# Mutating a nanobody against ribosomal protein uS2c

The target was small ribosomal subunit protein uS2c (rps2) from Bigelowiella natans: MNFELKNFNTIRINKNQTILIKTTNLENSSKEDTYQFILKMLKAGVHFGHKIKKWNPKMSPFIYQKLQGIHIIDIIQSYTYLKKACKLVYSKSLTDNYNTFLFVGTKKQSPIPNSIFYHASRCNSFYINNKWLSGMLTNWENTTRSINTLKYLKVYQKTNMFSKLSMKTHSIIDKKKNRLEKYFGGIQNMTSLPSTVILVGQHNEITASKECRKLGINNITILDTDCNPEFVDLFIPANDDSSSSLNLILGELQVAINIGRQKFCENLKTWKNSSSILKQI

The starting nanobody was: EVQLVESGGGLVQPGGSLRLSCAASGFTFSDYYMAWYRQAPGKGRELVAGIYSDDSTSYADSVKGRFTISRDNAKNTLYLQMNSLRPEDTAVYYCARDDYTWGSYTYFDYWGQGTLVTVSS

Here is the predicted structure of the unmutated complex.
Amino acid sequence: MNFELKNFNTIRINKNQTILIKTTNLENSSKEDTYQFILKMLKAGVHFGHKIKKWNPKMSPFIYQKLQGIHIIDIIQSYTYLKKACKLVYSKSLTDNYNTFLFVGTKKQSPIPNSIFYHASRCNSFYINNKWLSGMLTNWENTTRSINTLKYLKVYQKTNMFSKLSMKTHSIIDKKKNRLEKYFGGIQNMTSLPSTVILVGQHNEITASKECRKLGINNITILDTDCNPEFVDLFIPANDDSSSSLNLILGELQVAINIGRQKFCENLKTWKNSSSILKQI
Amino acid sequence: EVQLVESGGGLVQPGGSLRLSCAASGFTFSDYYMAWYRQAPGKGRELVAGIYSDDSTSYADSVKGRFTISRDNAKNTLYLQMNSLRPEDTAVYYCARDDYTWGSYTYFDYWGQGTLVTVSS
């Protein structure tokens, strides 16, 4: 079978009438795509864990070996879990509800806050990248009040009444708005709780993990060798310290979310073509 | 050669029940996200219910508490139990394997022919 000579890119996007698509060509090409993606993960340093003495023994099944004083994460498992996570977020993004995803990562002096902001912004999702305040999800009423205060101050600062206030009053309002923007800016347009939270840096986000568990919100976490897998519903064993590793993993999640949202829009457009099926049935 | 064949549609009175079935072949059934979609005349396709590879489930708000998605991996069959049916549930119901094709950054789905459910007195 000459799969390399045949078009393995025969992925067909179903239209309203599509019933059967052959998938055998995709399966054969996926071995080469898998190898190339694993090389990309290795180049990004996804497999480099923490120093051996910092490890959490519960991560033992996901460690391939020890090398030069650090644990090496099993890259095949990293790939498998990333693939599962991407498929899950794709499936969950088949909706017009933009409140679905919240990205969380606040570890200072690391690439995490910037990577969280960058990727959440590029898939129309929400983020917390400065500080997780206790009760942000479990006390949603109070969080909503803080969001509404932030929105009010932003509008108020543009009014003629605000421009006429004393310099002292300007400073007080500006400080309050800036504090609220710092903590709530990434969620200011959220109208309901998310169904899925993507976490990076478990040790800094343990309160967020516990709130997700209490509320039954799905938690997807990048777990380095010093993390506890018992606190998460789905995890990706991977390096959470390097910018290249984080951007690869969060970038794949970002793309999967965007593709699912695109799929949802395409589904709405195909209703015109489905009218002939409805008459036949 | 992926095949999805829906059955179990029909005419039912409001408040009644139906169970839709989708016979699947040509793939490892348990590895995939499977879903039921519906399309009423003049409306876009609506996701009704989905079942993930880990057997967790999701439902549209309009059907929560009335519809139950399930699957039997031994029989390669997806089910939708529809209870307390309403006229608004009238649509063609489609079984779908809906998947993200990682590596090529595309979505990919297979659809059955659909089965008509009509809820009217």

The site was mostly helical. The binder's CDR3 loop laid aromatic side chains against a surface including target Phe37, Tyr90 and Ile259, while its aspartates paired with target Lys87 and Lys263.

All structures and outcomes here were computed, and none was measured. Numbering is sequential along each chain, and residues belong to the binder unless marked as the target's.

## p.Tyr33Gln/p.Phe108Lys/p.Tyr110Val

Tyr33 in CDR1 rested on target Ser91 and Leu94, while Phe108 and Tyr110 in CDR3 had no stable partners. Here the mutations lowered predicted binding, and the starting design remained the current lead. Gln33 met target Lys87 in a different pose. Losing the ring's packing may have hurt, though no mutation was isolated.

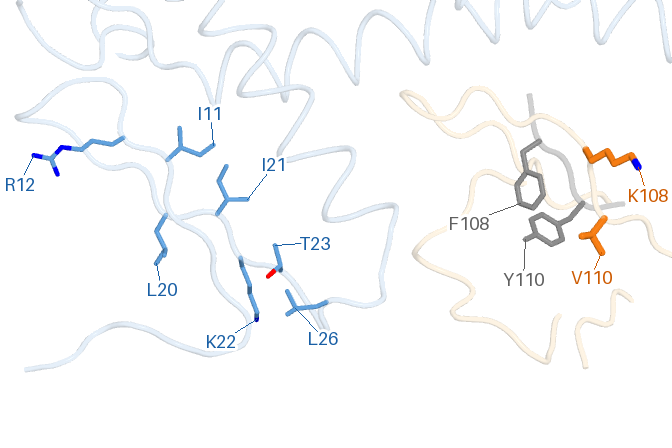
Mutations p.Phe108Lys/p.Tyr110Val (old side chains gray, new orange) are shown with target Ile11, Ile21 and Leu26 (blue). In every panel, a dashed line is a polar contact in that particular model; the text follows the consensus of the predictions, so the two can differ.

## p.Thr106Arg/p.Phe108Thr/p.Tyr110His

Of these CDR3 residues, only Thr106 reached the target, grazing its Ile11. Once the mutations were in the sequence, predicted affinity was essentially unchanged, and they were dropped. No replacement found a lasting contact.

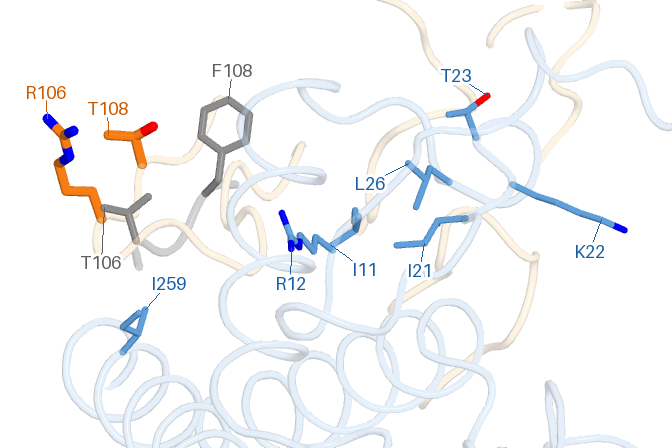
Mutations p.Phe108Thr/p.Thr106Arg are shown with target Ile11, Lys22 and Ile259.

## p.Tyr32His/p.Tyr107Arg/p.Phe108Thr/p.Tyr110Ser

Tyr107 in CDR3 lay against target Tyr90, Ile259 and Lys263; the other three lacked steady contacts. Under these mutations, computed affinity went up, and the candidate became the current lead. Arg107 traded target Ile259 for a salt bridge to target Glu266, and a shifted pose brought framework Trp111 onto target Trp271. Either gain could have contributed.

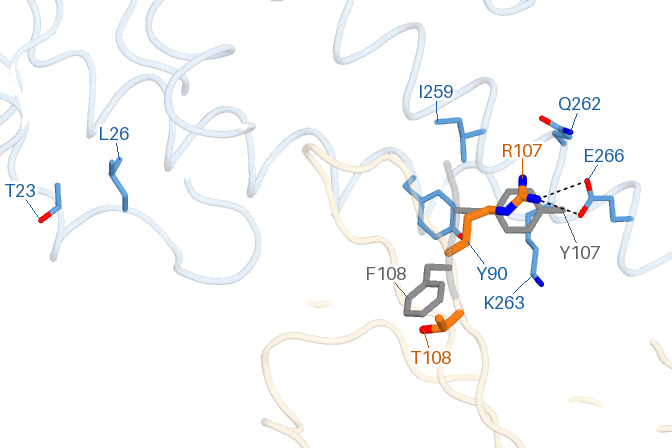
Mutations p.Tyr107Arg/p.Phe108Thr are shown with target Tyr90, Lys263 and Glu266.

## p.Ser56His/p.Tyr100Trp/p.Trp102Phe

Ser56 in CDR2 brushed target Lys92 and Asn218. In CDR3, Tyr100 nestled among target Cys86, Lys87, Tyr90, Ala256 and Ile259. Trp102 contacted target Phe37, Tyr79, Leu82, Lys83 and Cys86 and hydrogen-bonded to target Glu252.

When the mutations were introduced, the modelled complex was far weaker, and they were discarded. No reliable pose emerged. Tryptophan may have crowded position 100, and phenylalanine at 102 lacks the indole's hydrogen-bond donor, but their effects were not separated.

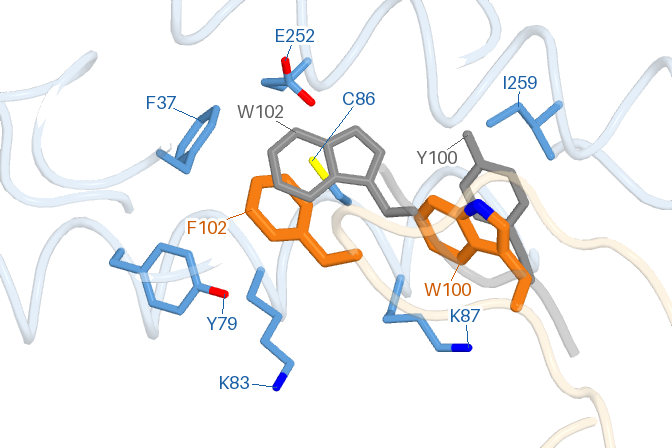
Mutations p.Trp102Phe/p.Tyr100Trp are shown with target Phe37, Cys86 and Glu252.

## p.His32Glu/p.Thr106Arg/p.Arg107Tyr/p.Ser110His

Only Arg107 engaged the target, at its Tyr90, Lys263 and Glu266. The prediction marked this candidate as probably a slightly better binder, and it became the current lead. Glu32 in CDR1 paired with target Lys87, while Tyr107 regained target Ile259 and hydrogen-bonded to target Glu266, perhaps offsetting the lost salt bridge.

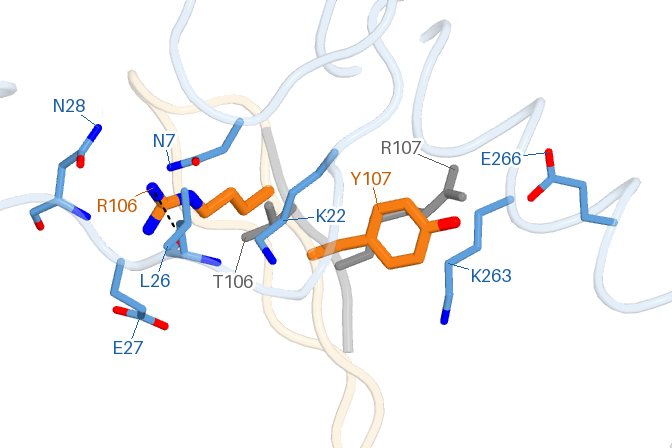
Mutations p.Arg107Tyr/p.Thr106Arg are shown with target Leu26, Lys263 and Glu266.

## p.Glu32Asn/p.Gly50Ser

Glu32 held a salt bridge to target Lys87, and Gly50 in CDR2 had no partner. With both mutations in place, predicted binding was about the same as for the current lead, which stayed. Neither new residue made steady contact, suggesting that the bridge was dispensable.

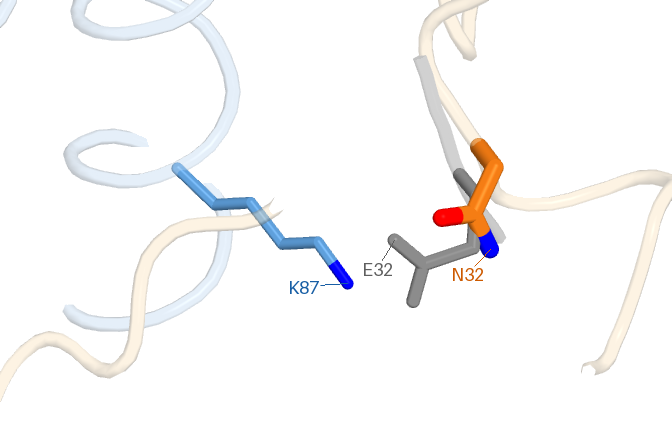
Mutation p.Glu32Asn is shown with target Lys87.

## p.Glu32Asn/p.Thr108Glu

The same bridging glutamate was replaced, now alongside the unengaged Thr108. Here the pair kept computed binding steady and was not retained. Neither Asn32 nor Glu108 held a contact, so the relocated charge apparently added little.

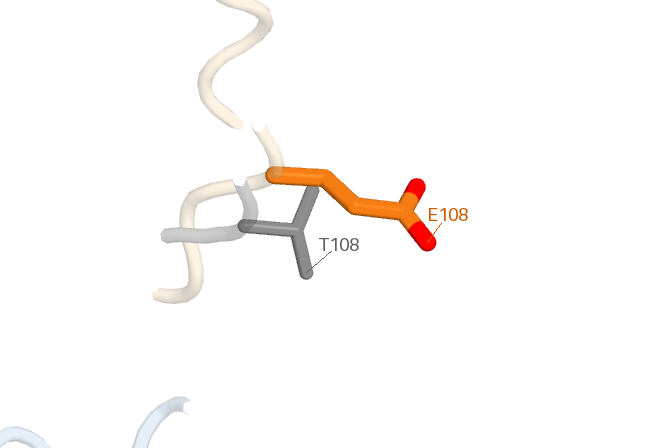
Mutation p.Thr108Glu is shown, with no target residue near enough to draw.

## p.Glu32Asn/p.Ser53Pro

Glu32 paired with target Lys87, and Ser53 in CDR2 skimmed target Leu88. Once both were replaced, expected affinity was about unchanged, and the current lead stood. Asn32 grazed target Lys87 and Pro53 grazed target Leu88 and Ser91, probably too lightly to matter.

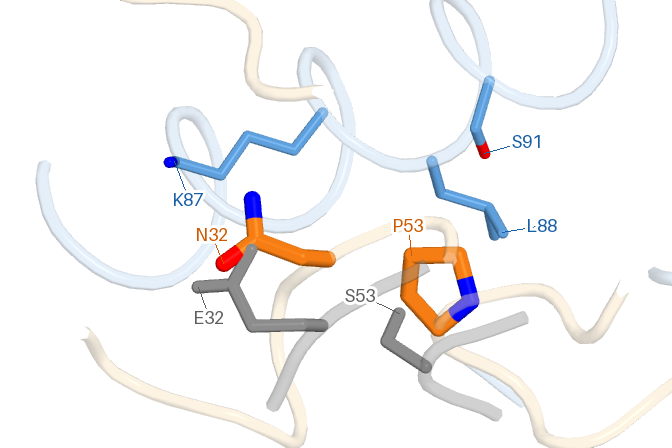
Mutations p.Ser53Pro/p.Glu32Asn are shown with target Lys87, Leu88 and Ser91.

## p.Ser30Asp/p.Glu32Asn

In CDR1, Ser30 had no stable contact, while Glu32 bridged to target Lys87. Under this pair, predicted affinity went up slightly, giving a new current lead. The pose shifted, but Asp30 found no partner and Asn32 only brushed that lysine, so the contacts did not explain the gain.

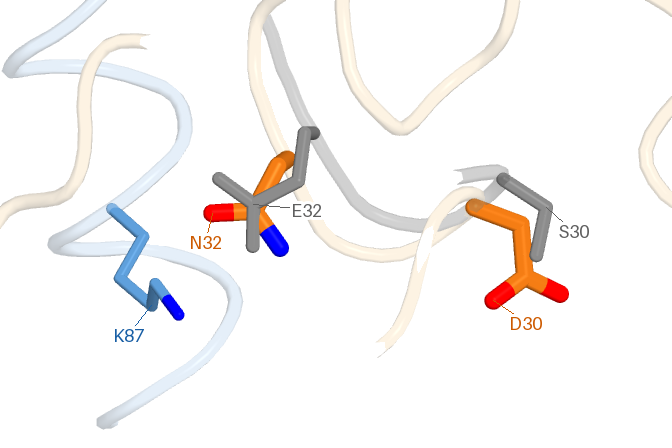
Mutations p.Glu32Asn/p.Ser30Asp are shown with target Lys87.

## p.Asp30Ser/p.Ser104Asp

Neither Asp30 nor CDR3's Ser104 engaged the target. When the mutations were introduced, the modelled complex was about as tight, and they were set aside. Asp104 sat near target Asp33, a meeting of like charges with no evident net cost.

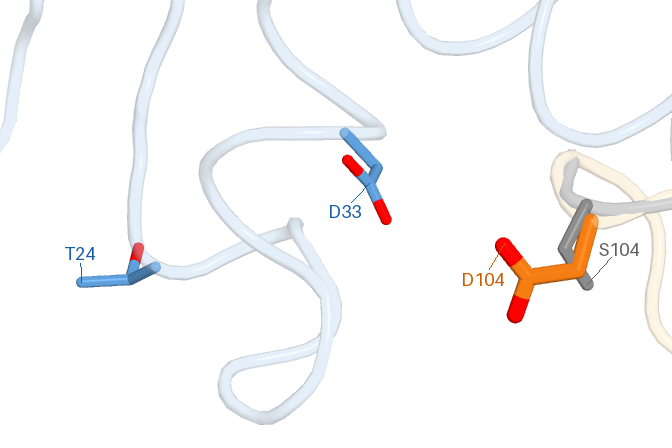
Mutation p.Ser104Asp is shown with target Thr24 and Asp33.

## p.Asp30Ser/p.Asp99Thr

Asp30 was unpaired, whereas Asp99 in CDR3 formed a salt bridge with target Lys87. The prediction indicated a far worse binder with no dependable pose, and the candidate was rejected. Since Ser30 had just been tolerated, losing the charge on Asp99 was the likelier cause.

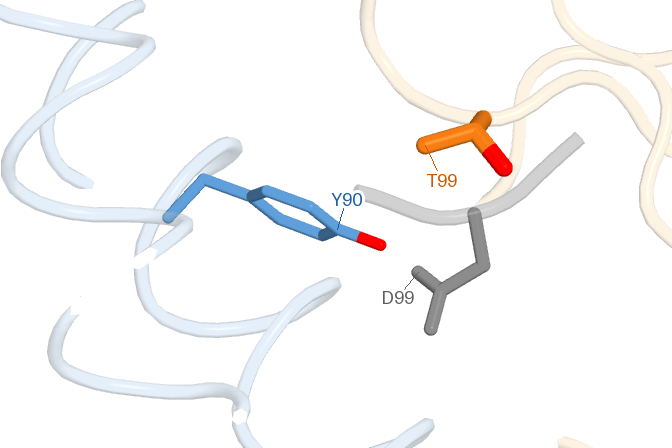
Mutation p.Asp99Thr is shown with target Tyr90, the old binder overlaid on the new pose.

## p.Asp30Ser/p.Asn32Asp

Asn32 lightly touched target Lys87, and Asp30 had no partner. With these mutations in place, predicted binding was slightly weaker than for the current lead, which was kept. Asp32 gained a salt bridge to that lysine, leaving the decline unexplained. An added ion pair need not improve a design.

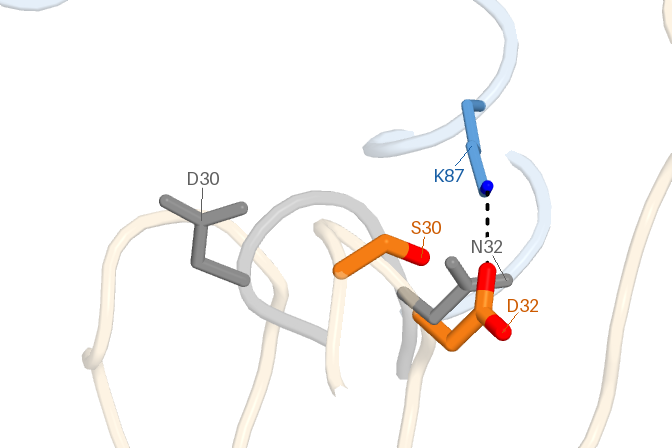
Mutations p.Asn32Asp/p.Asp30Ser are shown with target Lys87.

## p.Asp30Ser/p.Thr101Glu

Asp30 and CDR3's Thr101 both lacked lasting contacts. Here the mutations kept predicted binding steady and were not carried forward. Their replacements were equally unengaged, which probably explained the tolerance.

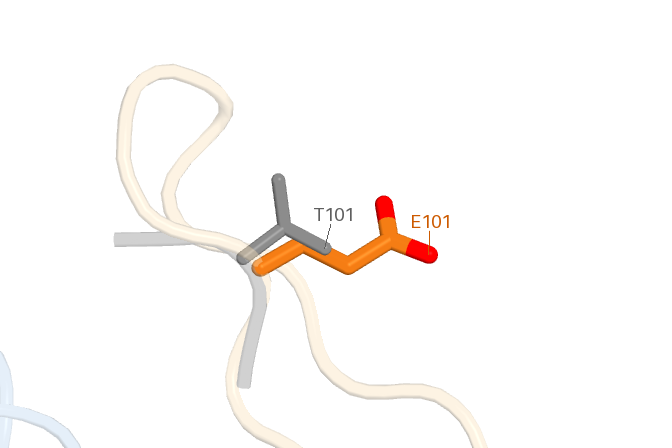
Mutation p.Thr101Glu is shown, with no target residue within drawing range.

## p.Asp30Ser/p.Ser58His/p.Thr101Glu/p.Tyr107Arg

Among these residues, only Tyr107 had steady partners: target Tyr90, Ile259, Lys263 and Glu266. Under the four mutations, computed affinity went up slightly, and all were kept.

In CDR2, His58 and Tyr52 reached target Thr95. Arg107 bridged to target Glu266 but lay near the like charge of target Lys263, and framework Tyr37 and Arg45 left target Trp271. Gains and losses may have nearly cancelled.

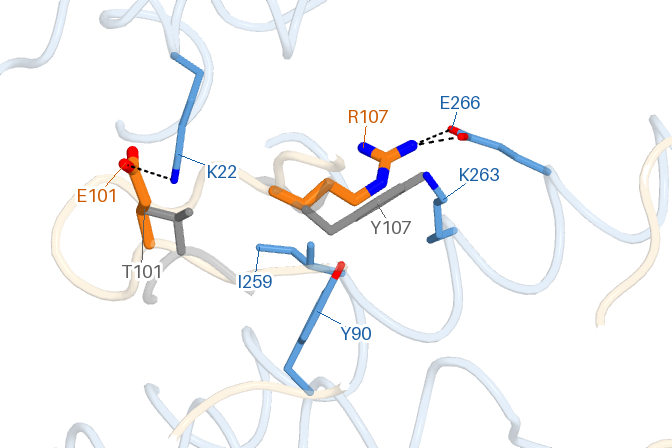
Mutations p.Tyr107Arg/p.Thr101Glu are shown with target Tyr90, Lys263 and Glu266.

## p.Ser104Arg/p.Tyr105His

In CDR3, Ser104 was free, while Tyr105 touched target Val255 and hydrogen-bonded to target Glu252. Once both were mutated, predicted affinity was roughly unchanged, and the current lead stayed. His105 preserved those contacts, and Arg104 paired with target Asp33. Losses elsewhere, including the bridge from Asp98 to target Lys263, may have offset that gain.

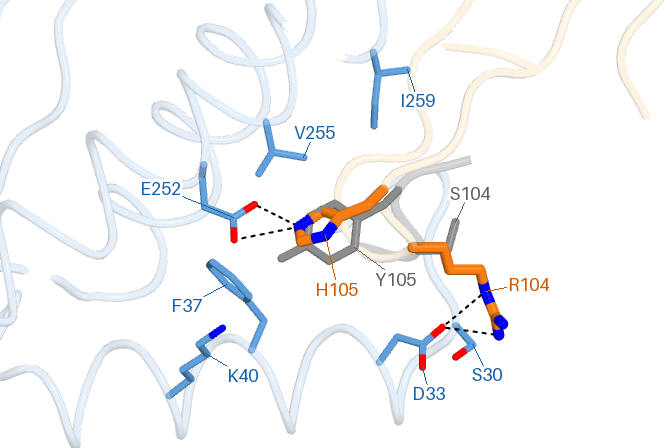
Mutations p.Tyr105His/p.Ser104Arg are shown with target Asp33, Glu252 and Val255.

## p.Gly50Ala/p.Ser53Glu/p.Arg107Tyr

Gly50 had no partner, Ser53 grazed target Leu88, and Arg107 contacted target Tyr90, Ile259, Lys263 and Glu266. When the mutations were introduced, the modelled complex was tighter, and the candidate became the current lead.

Glu53 hydrogen-bonded to target Ser91, and Tyr107 kept the packing without a positive charge beside target Lys263. Tyr37, Arg45 and Trp111 settled onto target Trp271, although His58 left target Thr95. The benefit may have been spread across this shifted interface.

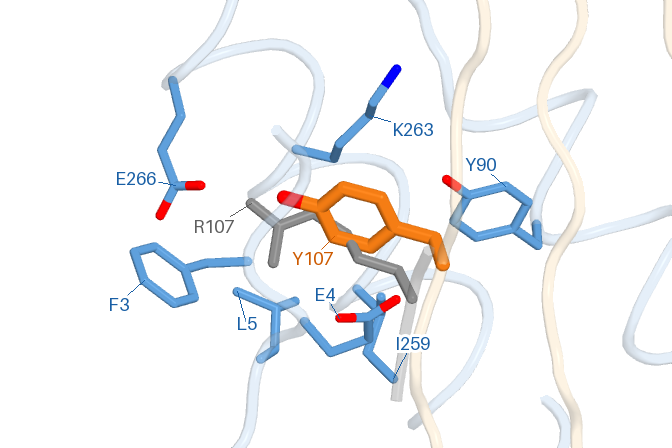
Mutation p.Arg107Tyr is shown with target Tyr90, Ile259 and Lys263.

## p.Glu53Asn

Glu53 held a hydrogen bond to target Ser91. The prediction marked p.Glu53Asn as probably neutral, and it was not adopted. Asn53 kept the bond and leaned on target Lys87 and Leu88, suggesting that a charge was unnecessary here.

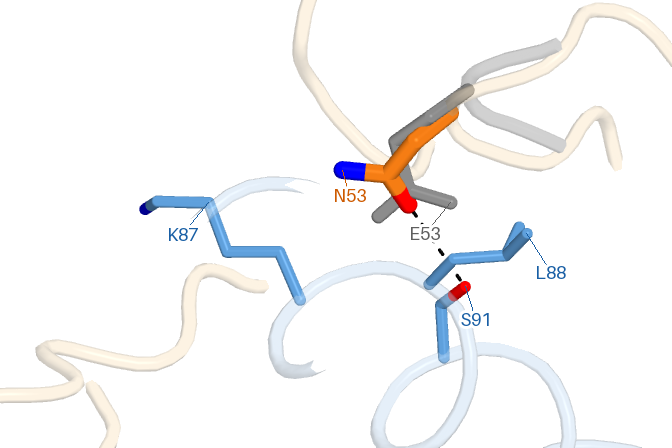
Mutation p.Glu53Asn is shown with target Lys87, Leu88 and Ser91.

## The final design and what the target favors

The best design carried p.Tyr32Asn/p.Gly50Ala/p.Ser53Glu/p.Ser58His/p.Thr101Glu/p.Thr106Arg/p.Phe108Thr/p.Tyr110His. It was predicted to bind far better than the start, with a confidently modelled interface.

Its sequence was: EVQLVESGGGLVQPGGSLRLSCAASGFTFSDNYMAWYRQAPGKGRELVAAIYEDDSTHYADSVKGRFTISRDNAKNTLYLQMNSLRPEDTAVYYCARDDYEWGSYRYTDHWGQGTLVTVSS

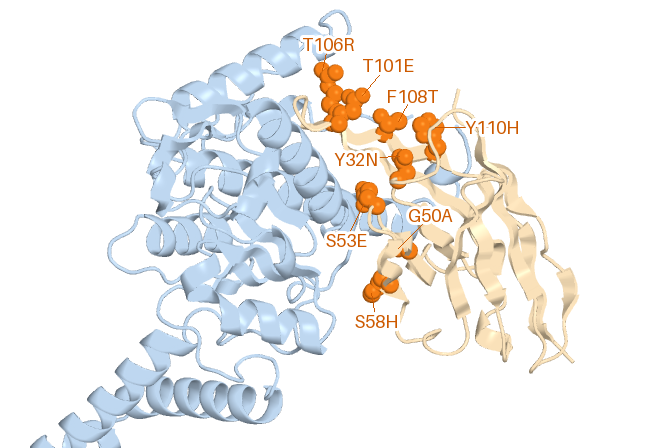
The final complex is shown with the target pale blue, the binder pale orange and side chains differing from the start as orange spheres.

The predictions favored an aromatic CDR3 core, with Tyr100 against target Tyr90 and Ile259, and Trp102 reaching target Phe37 and Glu252. Around it, Asp99 paired with target Lys87, and Asp98 and Asp109 with target Lys263. Position 105 accepted either hydrogen-bonding ring, tyrosine or histidine. Position 107 ended as tyrosine, though arginine also appeared in improved candidates. Support came from Tyr33, Tyr52 and a polar residue at 53 near target Ser91, and from framework packing on target Trp271.

The predictions argued against removing the charge at 99, resizing the rings at 100 and 102 together and, more tentatively, replacing Tyr33. Extra salt bridges from positions 32 and 104 brought no dependable predicted gain.